# Editing a nanobody against a DUF3303 domain-containing protein

Target, a DUF3303 domain-containing protein from Rhodospirillaceae: MKNFICVHEFKSESLQEKYFEAIRYFEDRSVSSIKDGKAHFLMNFNNGTESMKMFCWWEAVDADAIIEKLGEMNVFFETECIEMNNVFDTRTDQS

Starting nanobody, numbered sequentially along the chain: QVQLQESGGGLVQAGDSLRLSCAASGRTSSILIVGWFRQAPGKEREFVAGILVSFGLTHYADFVKGRFTISRDNVKNTVYLQMNSLKPEDTAVYYCAALTPFASSLSLENYDYWGQGTQVTVSS

Backbone model:
Amino acid sequence: MKNFICVHEFKSESLQEKYFEAIRYFEDRSVSSIKDGKAHFLMNFNNGTESMKMFCWWEAVDADAIIEKLGEMNVFFETECIEMNNVFDTRTDQS
Amino acid sequence: QVQLQESGGGLVQAGDSLRLSCAASGRTSSILIVGWFRQAPGKEREFVAGILVSFGLTHYADFVKGRFTISRDNVKNTVYLQMNSLKPEDTAVYYCAALTPFASSLSLENYDYWGQGTQVTVSS
């Protein structure tokens, strides 16, 4: 499994609004247990409707596995995934 | 279009478990959200649980209180509702429903496609 940073760019303001309308119901999230060894979603960073871009952290075998896992989310935005081999996290260096 | 078929209902005792299945066929790649609803006799249909199929993110009605779990098998195009610690007040017809990203509304109450329902009866 490799680390990826993915940039999602909404295709339009109307699709952005529909996306956030749909996702707001899942704010108290529990992830359903599905065995999928190819792509694992870890984090999303967004500014709601104030930005046409979102950033995600994935672990995956390759970028195509991420695009496949996104499924119908690909209706809302275009996605570019960039493999990131090195991580520096100051939180893990303390205590 | 999308066709949905529920299965797994039946008659059980209070405290028992059941697992409902919702099998999807047709244009299943268009499904964004699958939800479970229930309707008891003389009552309005109410939301039980939903799953955002791509990420597996879930949402539950408050009355579930951790007793029910929604999950998905991507290979089989099947969504499950595991119901534990069943109570007589859980007696209802259970429906699965599917919402597409192109629906007129993306509310949890207005899904595009509905199954025919499966009866769950919990005796005391």

All structures, and every verdict on whether an edit strengthened, weakened or preserved binding, were computed rather than measured.

## Step 1: S30T+T58M

Predicted binding was essentially unchanged by S30T+T58M, so the starting design remained the incumbent. In CDR1, binder residue 30 only grazed target E72, whether serine or threonine. In CDR2, T58 had hydrogen-bonded to the target's S30, partly backbone to backbone, whereas methionine merely brushed target F26, S30 and V31. Binder L57 also lost contact with target R29. These interactions were apparently dispensable.

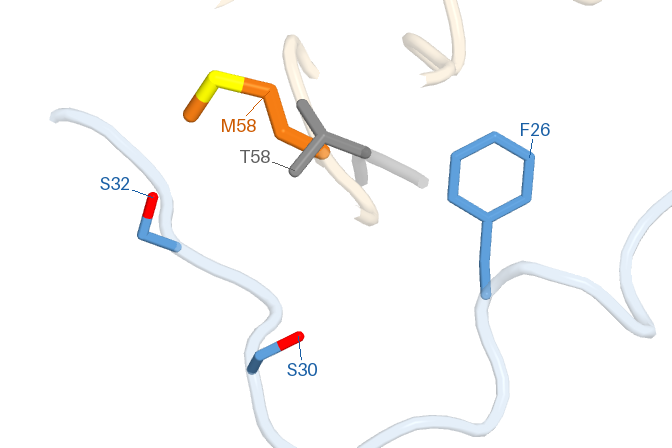
T58M near target F26, S30 and S32, with the old side chain in gray, the new one in orange and target residues in blue. Here and below, any dashes link polar atoms that lie close in one sampled model; only those that persist from model to model count as bonds in the text.

## Step 2: L57F

The modelled interface improved with L57F, which was carried forward. Leucine at this CDR2 position had rested against target R29 and V31. Phenylalanine kept V31 and traded R29 for the target's aromatic F26 and F41, while binder L108 also gained contact with F26. A larger, flat ring probably filled this hydrophobic patch more completely.

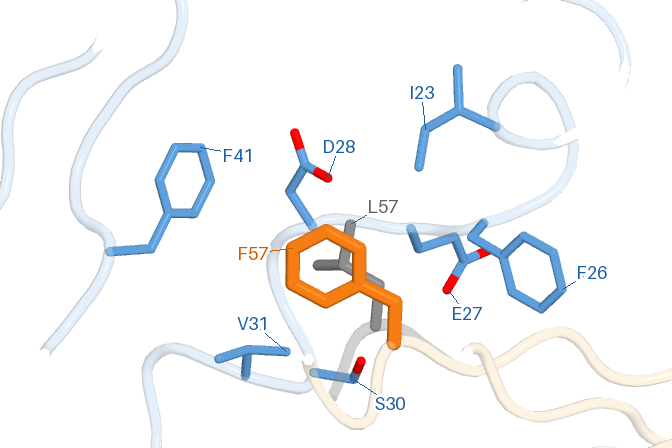
L57F among target I23, F26, V31 and F41.

## Step 3: S54I+P101N+A103W

S54I+P101N+A103W ranked far worse than the incumbent and was discarded. In CDR2, S54 had hydrogen-bonded to the backbone of target L70. In CDR3, the backbones of P101 and A103 had bonded to target K18, and the proline had lain against target E72, V75 and F76. The variant could not be placed reliably on the target, so its contacts were unknown. A polar asparagine on a largely nonpolar patch, or crowding by tryptophan, may have contributed.

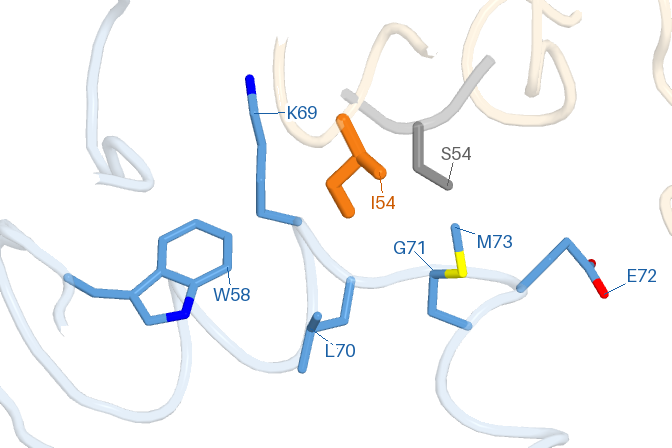
S54I with target W58, L70, E72 and M73.

## Step 4: F55L+S107A

Predicted affinity increased with F55L+S107A, and both edits were kept. In CDR2, F55 had touched target F41, W58 and L70. Leucine retained only W58, but neighbouring binder S54 now settled against target L70. In CDR3, S107 had skimmed target E21, and alanine made no lasting contact at this stage. The smaller residue at 55 may have let CDR2 seat better, although neither edit was tested alone.

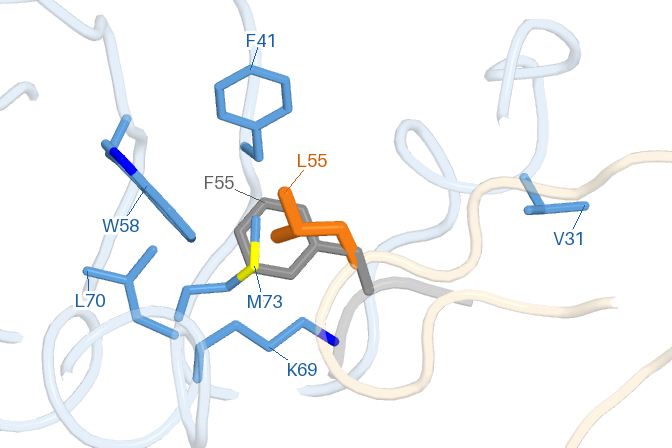
F55L beside target F41, W58, L70 and M73.

## Step 5: H59Q+L106V

The predicted effect of H59Q+L106V was negative, and the incumbent stayed. Glutamine preserved the contacts of CDR2 residue H59 with target Y25 and F26 but lost its hydrogen bond to target E27. In CDR3, L106 had spanned target K18, A22 and F76, while the shorter valine met E21 and A22. The lost bond, the reduced hydrophobic reach, or both could have been responsible.

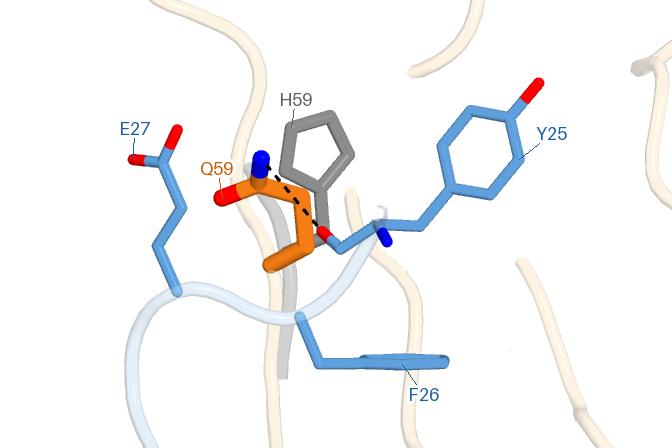
H59Q with target Y25, F26 and E27.

## Step 6: V53T+F102T

V53T+F102T ranked about level with the incumbent and was not adopted. CDR2 residue 53 made no persistent target contact in either form. In CDR3, F102 had leaned on target V75, whereas threonine only brushed target K18. Losing a whole aromatic ring at so little cost suggested that this contact was peripheral.

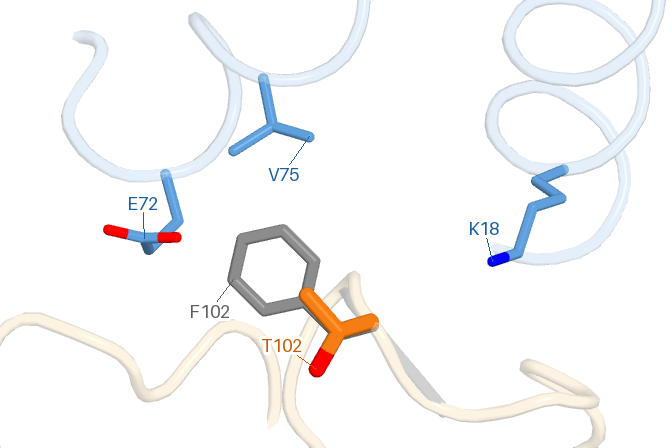
F102T near target K18, E72 and V75.

## Step 7: L52G+P101G+L106I

Predicted binding was sharply reduced by L52G+P101G+L106I, which was rejected. CDR2 residue L52 had bridged target F26 and M73, while binder P101 and L106 had together covered target K18, A22, E72, V75 and F76. No dependable model of the new complex emerged. Glycine removes side-chain packing and makes a backbone more flexible, so introducing it into both loops plausibly weakened both parts of the interface.

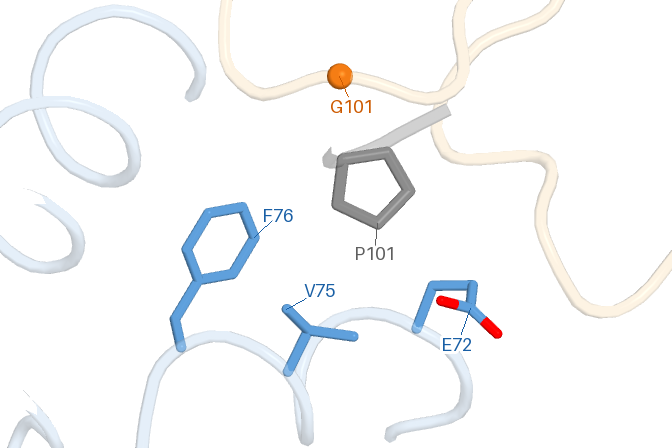
P101G with target E72, V75 and F76, the variant superimposed on the earlier design's pose.

## Step 8: I51L+L55I+P101I

With I51L+L55I+P101I, the modelled interface deteriorated, and the edits were dropped. CDR2 residue 51 remained at the fringe, near target F26. Isoleucine at 55 left target W58 for F41 and M73. Isoleucine at 101 kept target E72 and V75 but lost F76 and the backbone bond to K18.

Elsewhere, binder L32, L52 and F102 lost contact with target E72, M73 and V75, respectively. All the edited side chains were still hydrophobic, so the problem probably lay in their shape.

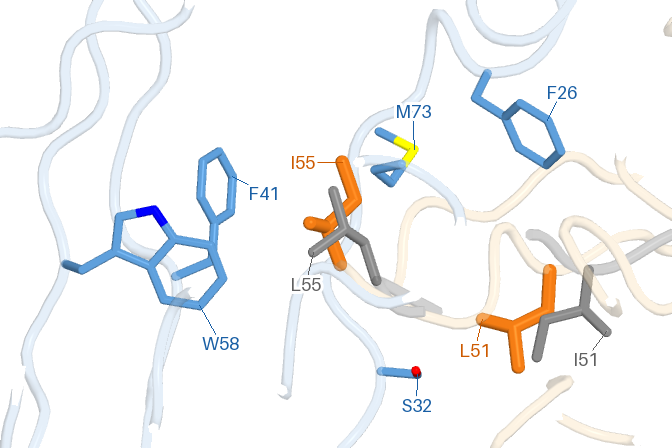
L55I and I51L among target F26, S32, F41, W58 and M73.

## Step 9: F57S+P101L

F57S+P101L caused a large decrease in predicted affinity and was not retained. In the incumbent, binder F57 had nestled among target I23, F26, R29, S32 and F41, and binder P101 had covered the target's V75 and F76 patch. The variant's position on the target was too uncertain for contacts to be read. Small, polar serine was unlikely to replace the aromatic ring, and leucine lacked proline's backbone constraint, but the two effects could not be separated.

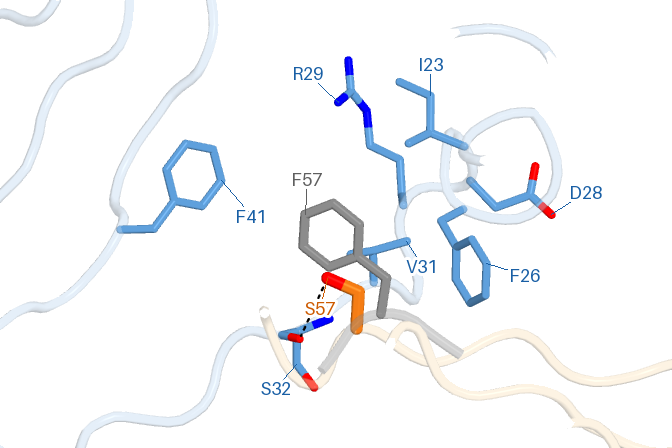
F57S with target I23, F26, R29, S32 and F41.

## Step 10: I33V+F57L+S104P

The variant I33V+F57L+S104P ranked worse, leaving the incumbent in place. In CDR1, valine at 33 maintained contact with target F26. Returning binder residue 57 to leucine shrank its broad footprint to F26 alone. In CDR3, proline at 104 grazed target K18, where serine had made no stable contact, and binder S54 lost its bond to the backbone of target L70. Read alongside step 2, this pointed to the missing ring at 57 as a likely contributor.

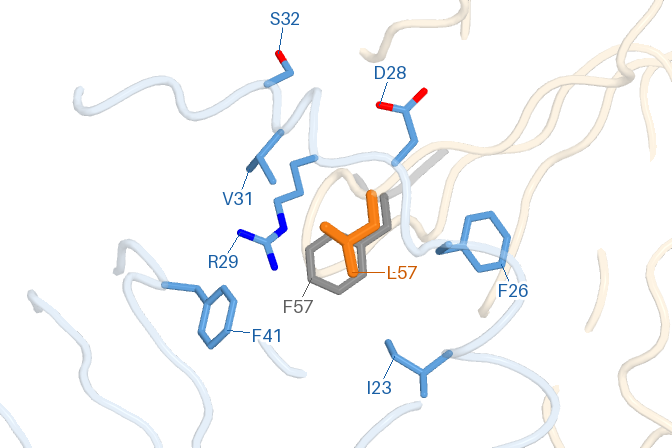
F57L beside target I23, F26, R29, S32 and F41.

## Step 11: S30E+L108I

The predicted effect of S30E+L108I was roughly neutral, and neither edit was kept. Glutamate at binder position 30 hardly met target E72, perhaps explaining why the like charges were tolerated. In CDR3, isoleucine at 108 gave up leucine's contact with target Y25, while binder L106 shifted from target K18 to E21 and Y25, possibly compensating. Binder L55 also lost target W58, and binder P101 its bond to K18, without an evident net penalty.

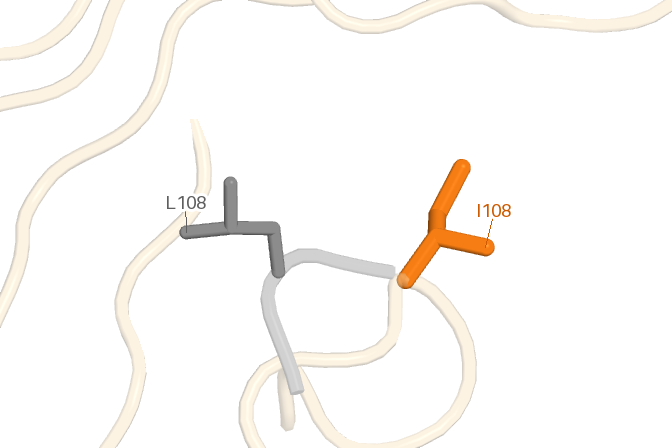
L108I, with the old binder superimposed on the new pose and no target residue near enough to draw.

## Step 12: S29G+S54P

Predicted binding was improved by S29G+S54P, and this variant became the incumbent. CDR1 residue 29 only skimmed target E72 before and after. Proline at 54 gave up serine's hydrogen bond to the backbone of target L70, but stayed against that residue and added target M73. More nonpolar contact and a stiffer CDR2 may have outweighed the lost bond, though the glycine could also have helped.

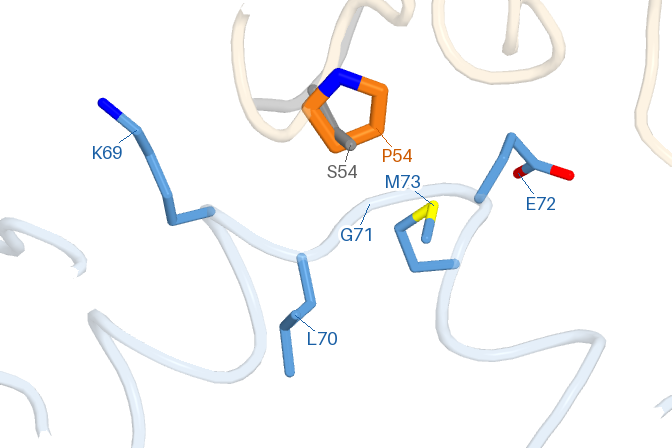
S54P with target K69, L70, E72 and M73.

## Step 13: L108D

On its own, L108D reduced predicted binding and was set aside. In the incumbent, this CDR3 leucine had only lightly touched target Y25, and aspartate lay more firmly against it. Holding a carboxylate against an aromatic ring can cost favorable interactions with water, which may be why the closer contact did not help.

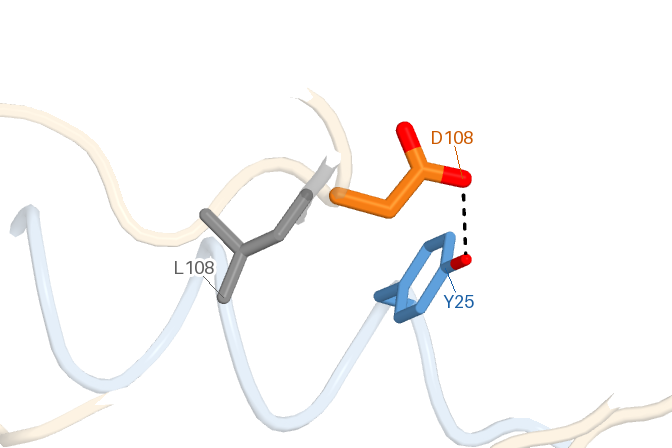
L108D beside target Y25.

## Step 14: P101W+F102S

The modelled interface deteriorated severely with P101W+F102S, so the incumbent stood. Tryptophan at 101 touched target E72 and V75 and gained a hydrogen bond to E72, but lost target F76 and the backbone bond to K18. Serine at 102 let go of target V75. Binder L32 and P54 also parted from target E72 and L70, respectively, and binder L106 lost a backbone bond to target E21. Since a small polar residue at 102 had been tolerated in step 6, the bulky tryptophan was the likelier cause.

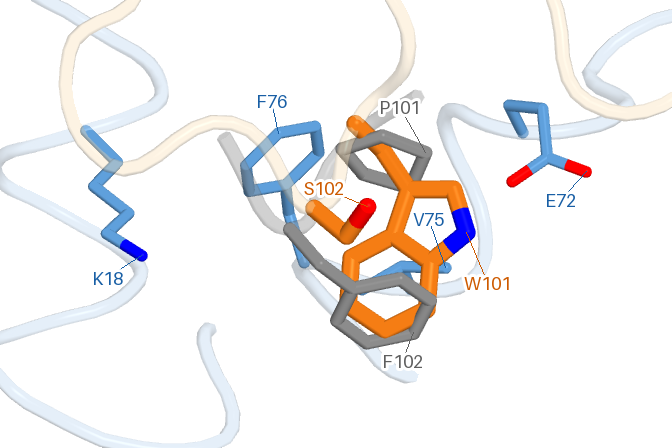
P101W and F102S with target K18, E72, V75 and F76.

## Step 15: G29A+L106I

G29A+L106I left predicted affinity about the same and was not carried forward. Alanine at 29, like glycine, scarcely reached target E72. Isoleucine at 106 held target K18 and A22 but lost F76 and the backbone bond to E21, while binder F57 lost target V31. This tolerance suggested that the glycines, more than L106I, had caused the large drop in step 7.

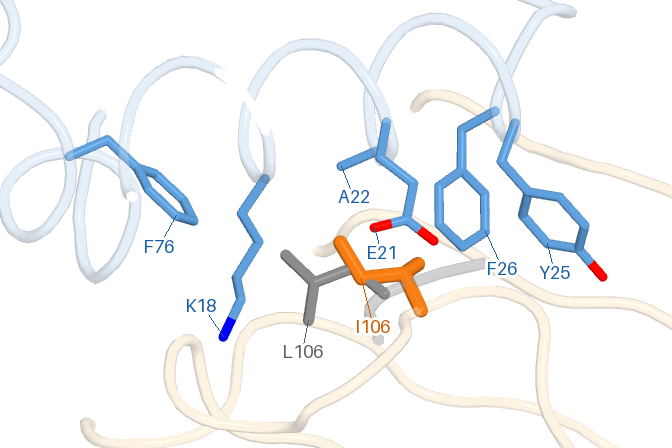
L106I among target K18, E21, A22 and F76.

## Step 16: L99R+L108D+D112E

L99R+L108D+D112E ranked better and replaced the incumbent. None of the new CDR3 residues contacted the target consistently, and of the old ones only L108 had grazed target Y25. Direct contacts therefore did not explain the gain. L108D had been unfavorable alone, so its partners mattered, perhaps by altering the loop's shape or charge balance in a way that kept the aspartate off Y25.

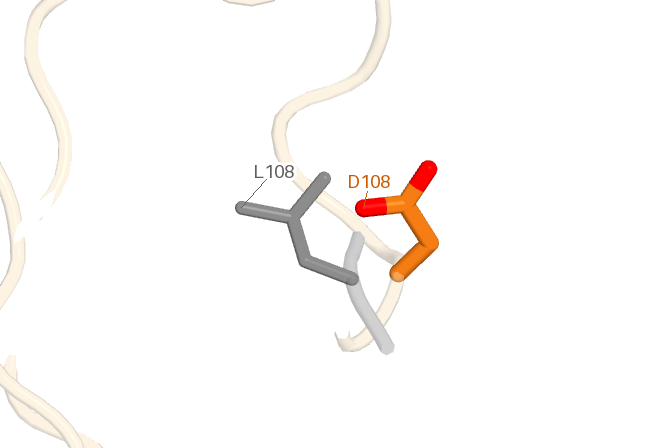
L108D, with no target residue close enough to be shown.

## The resulting design: S29G+S54P+F55L+L57F+L99R+S107A+L108D+D112E

The design from step 16 was the best overall. It ranked far better than the starting nanobody, and its interface was predicted with confidence.

Final sequence: QVQLQESGGGLVQAGDSLRLSCAASGRTGSILIVGWFRQAPGKEREFVAGILVPLGFTHYADFVKGRFTISRDNVKNTVYLQMNSLKPEDTAVYYCAARTPFASSLADENYEYWGQGTQVTVSS

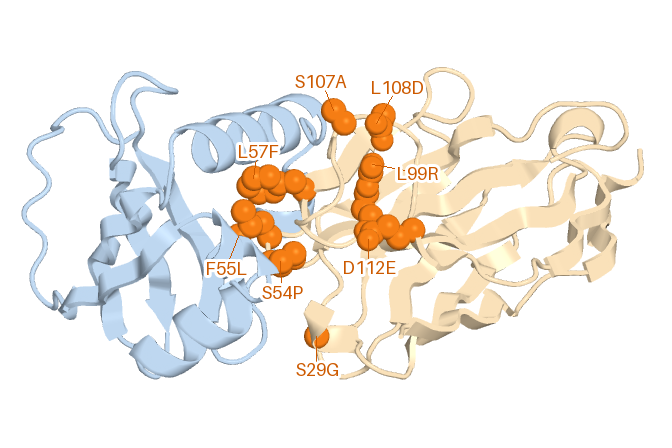
The whole final complex, with the target in pale blue, the binder in pale orange and side chains that differ from the start as orange spheres.

## What this target wants from a binder

The predictions favored closely fitted hydrophobic side chains in CDR2. The clearest case was phenylalanine at binder position 57, against target I23, F26, R29 and F41. Proline at 54, against target L70 and M73, and leucine at 55, against target W58, were also favored, though each arrived with another edit. Binder L32, I33 and L52 completed the nonpolar cover over target F26, M73 and F76.

In CDR3, the models favored proline at 101, against target E72, V75 and F76. Every variant that replaced it ranked worse or far worse, although all carried other edits. Binder position 106 accepted leucine or isoleucine against target K18 and A22.

Polar contacts bordered this core in the final model. Binder T58 bonded to the backbone of target E27 and D28, and E27 also received a hydrogen bond from binder H59 and a salt bridge from framework K65. Binder P101 and A103 bonded to target K18, and binder S105 and L106 to target E21.

Binder positions 29, 30, 53, 58 and 102 tolerated some change. The predictions argued against replacing P101, shrinking F57 or pressing an acidic side chain against target Y25. Less certainly, they also disfavored glycine at binder position 52, glutamine at 59 and valine at 106.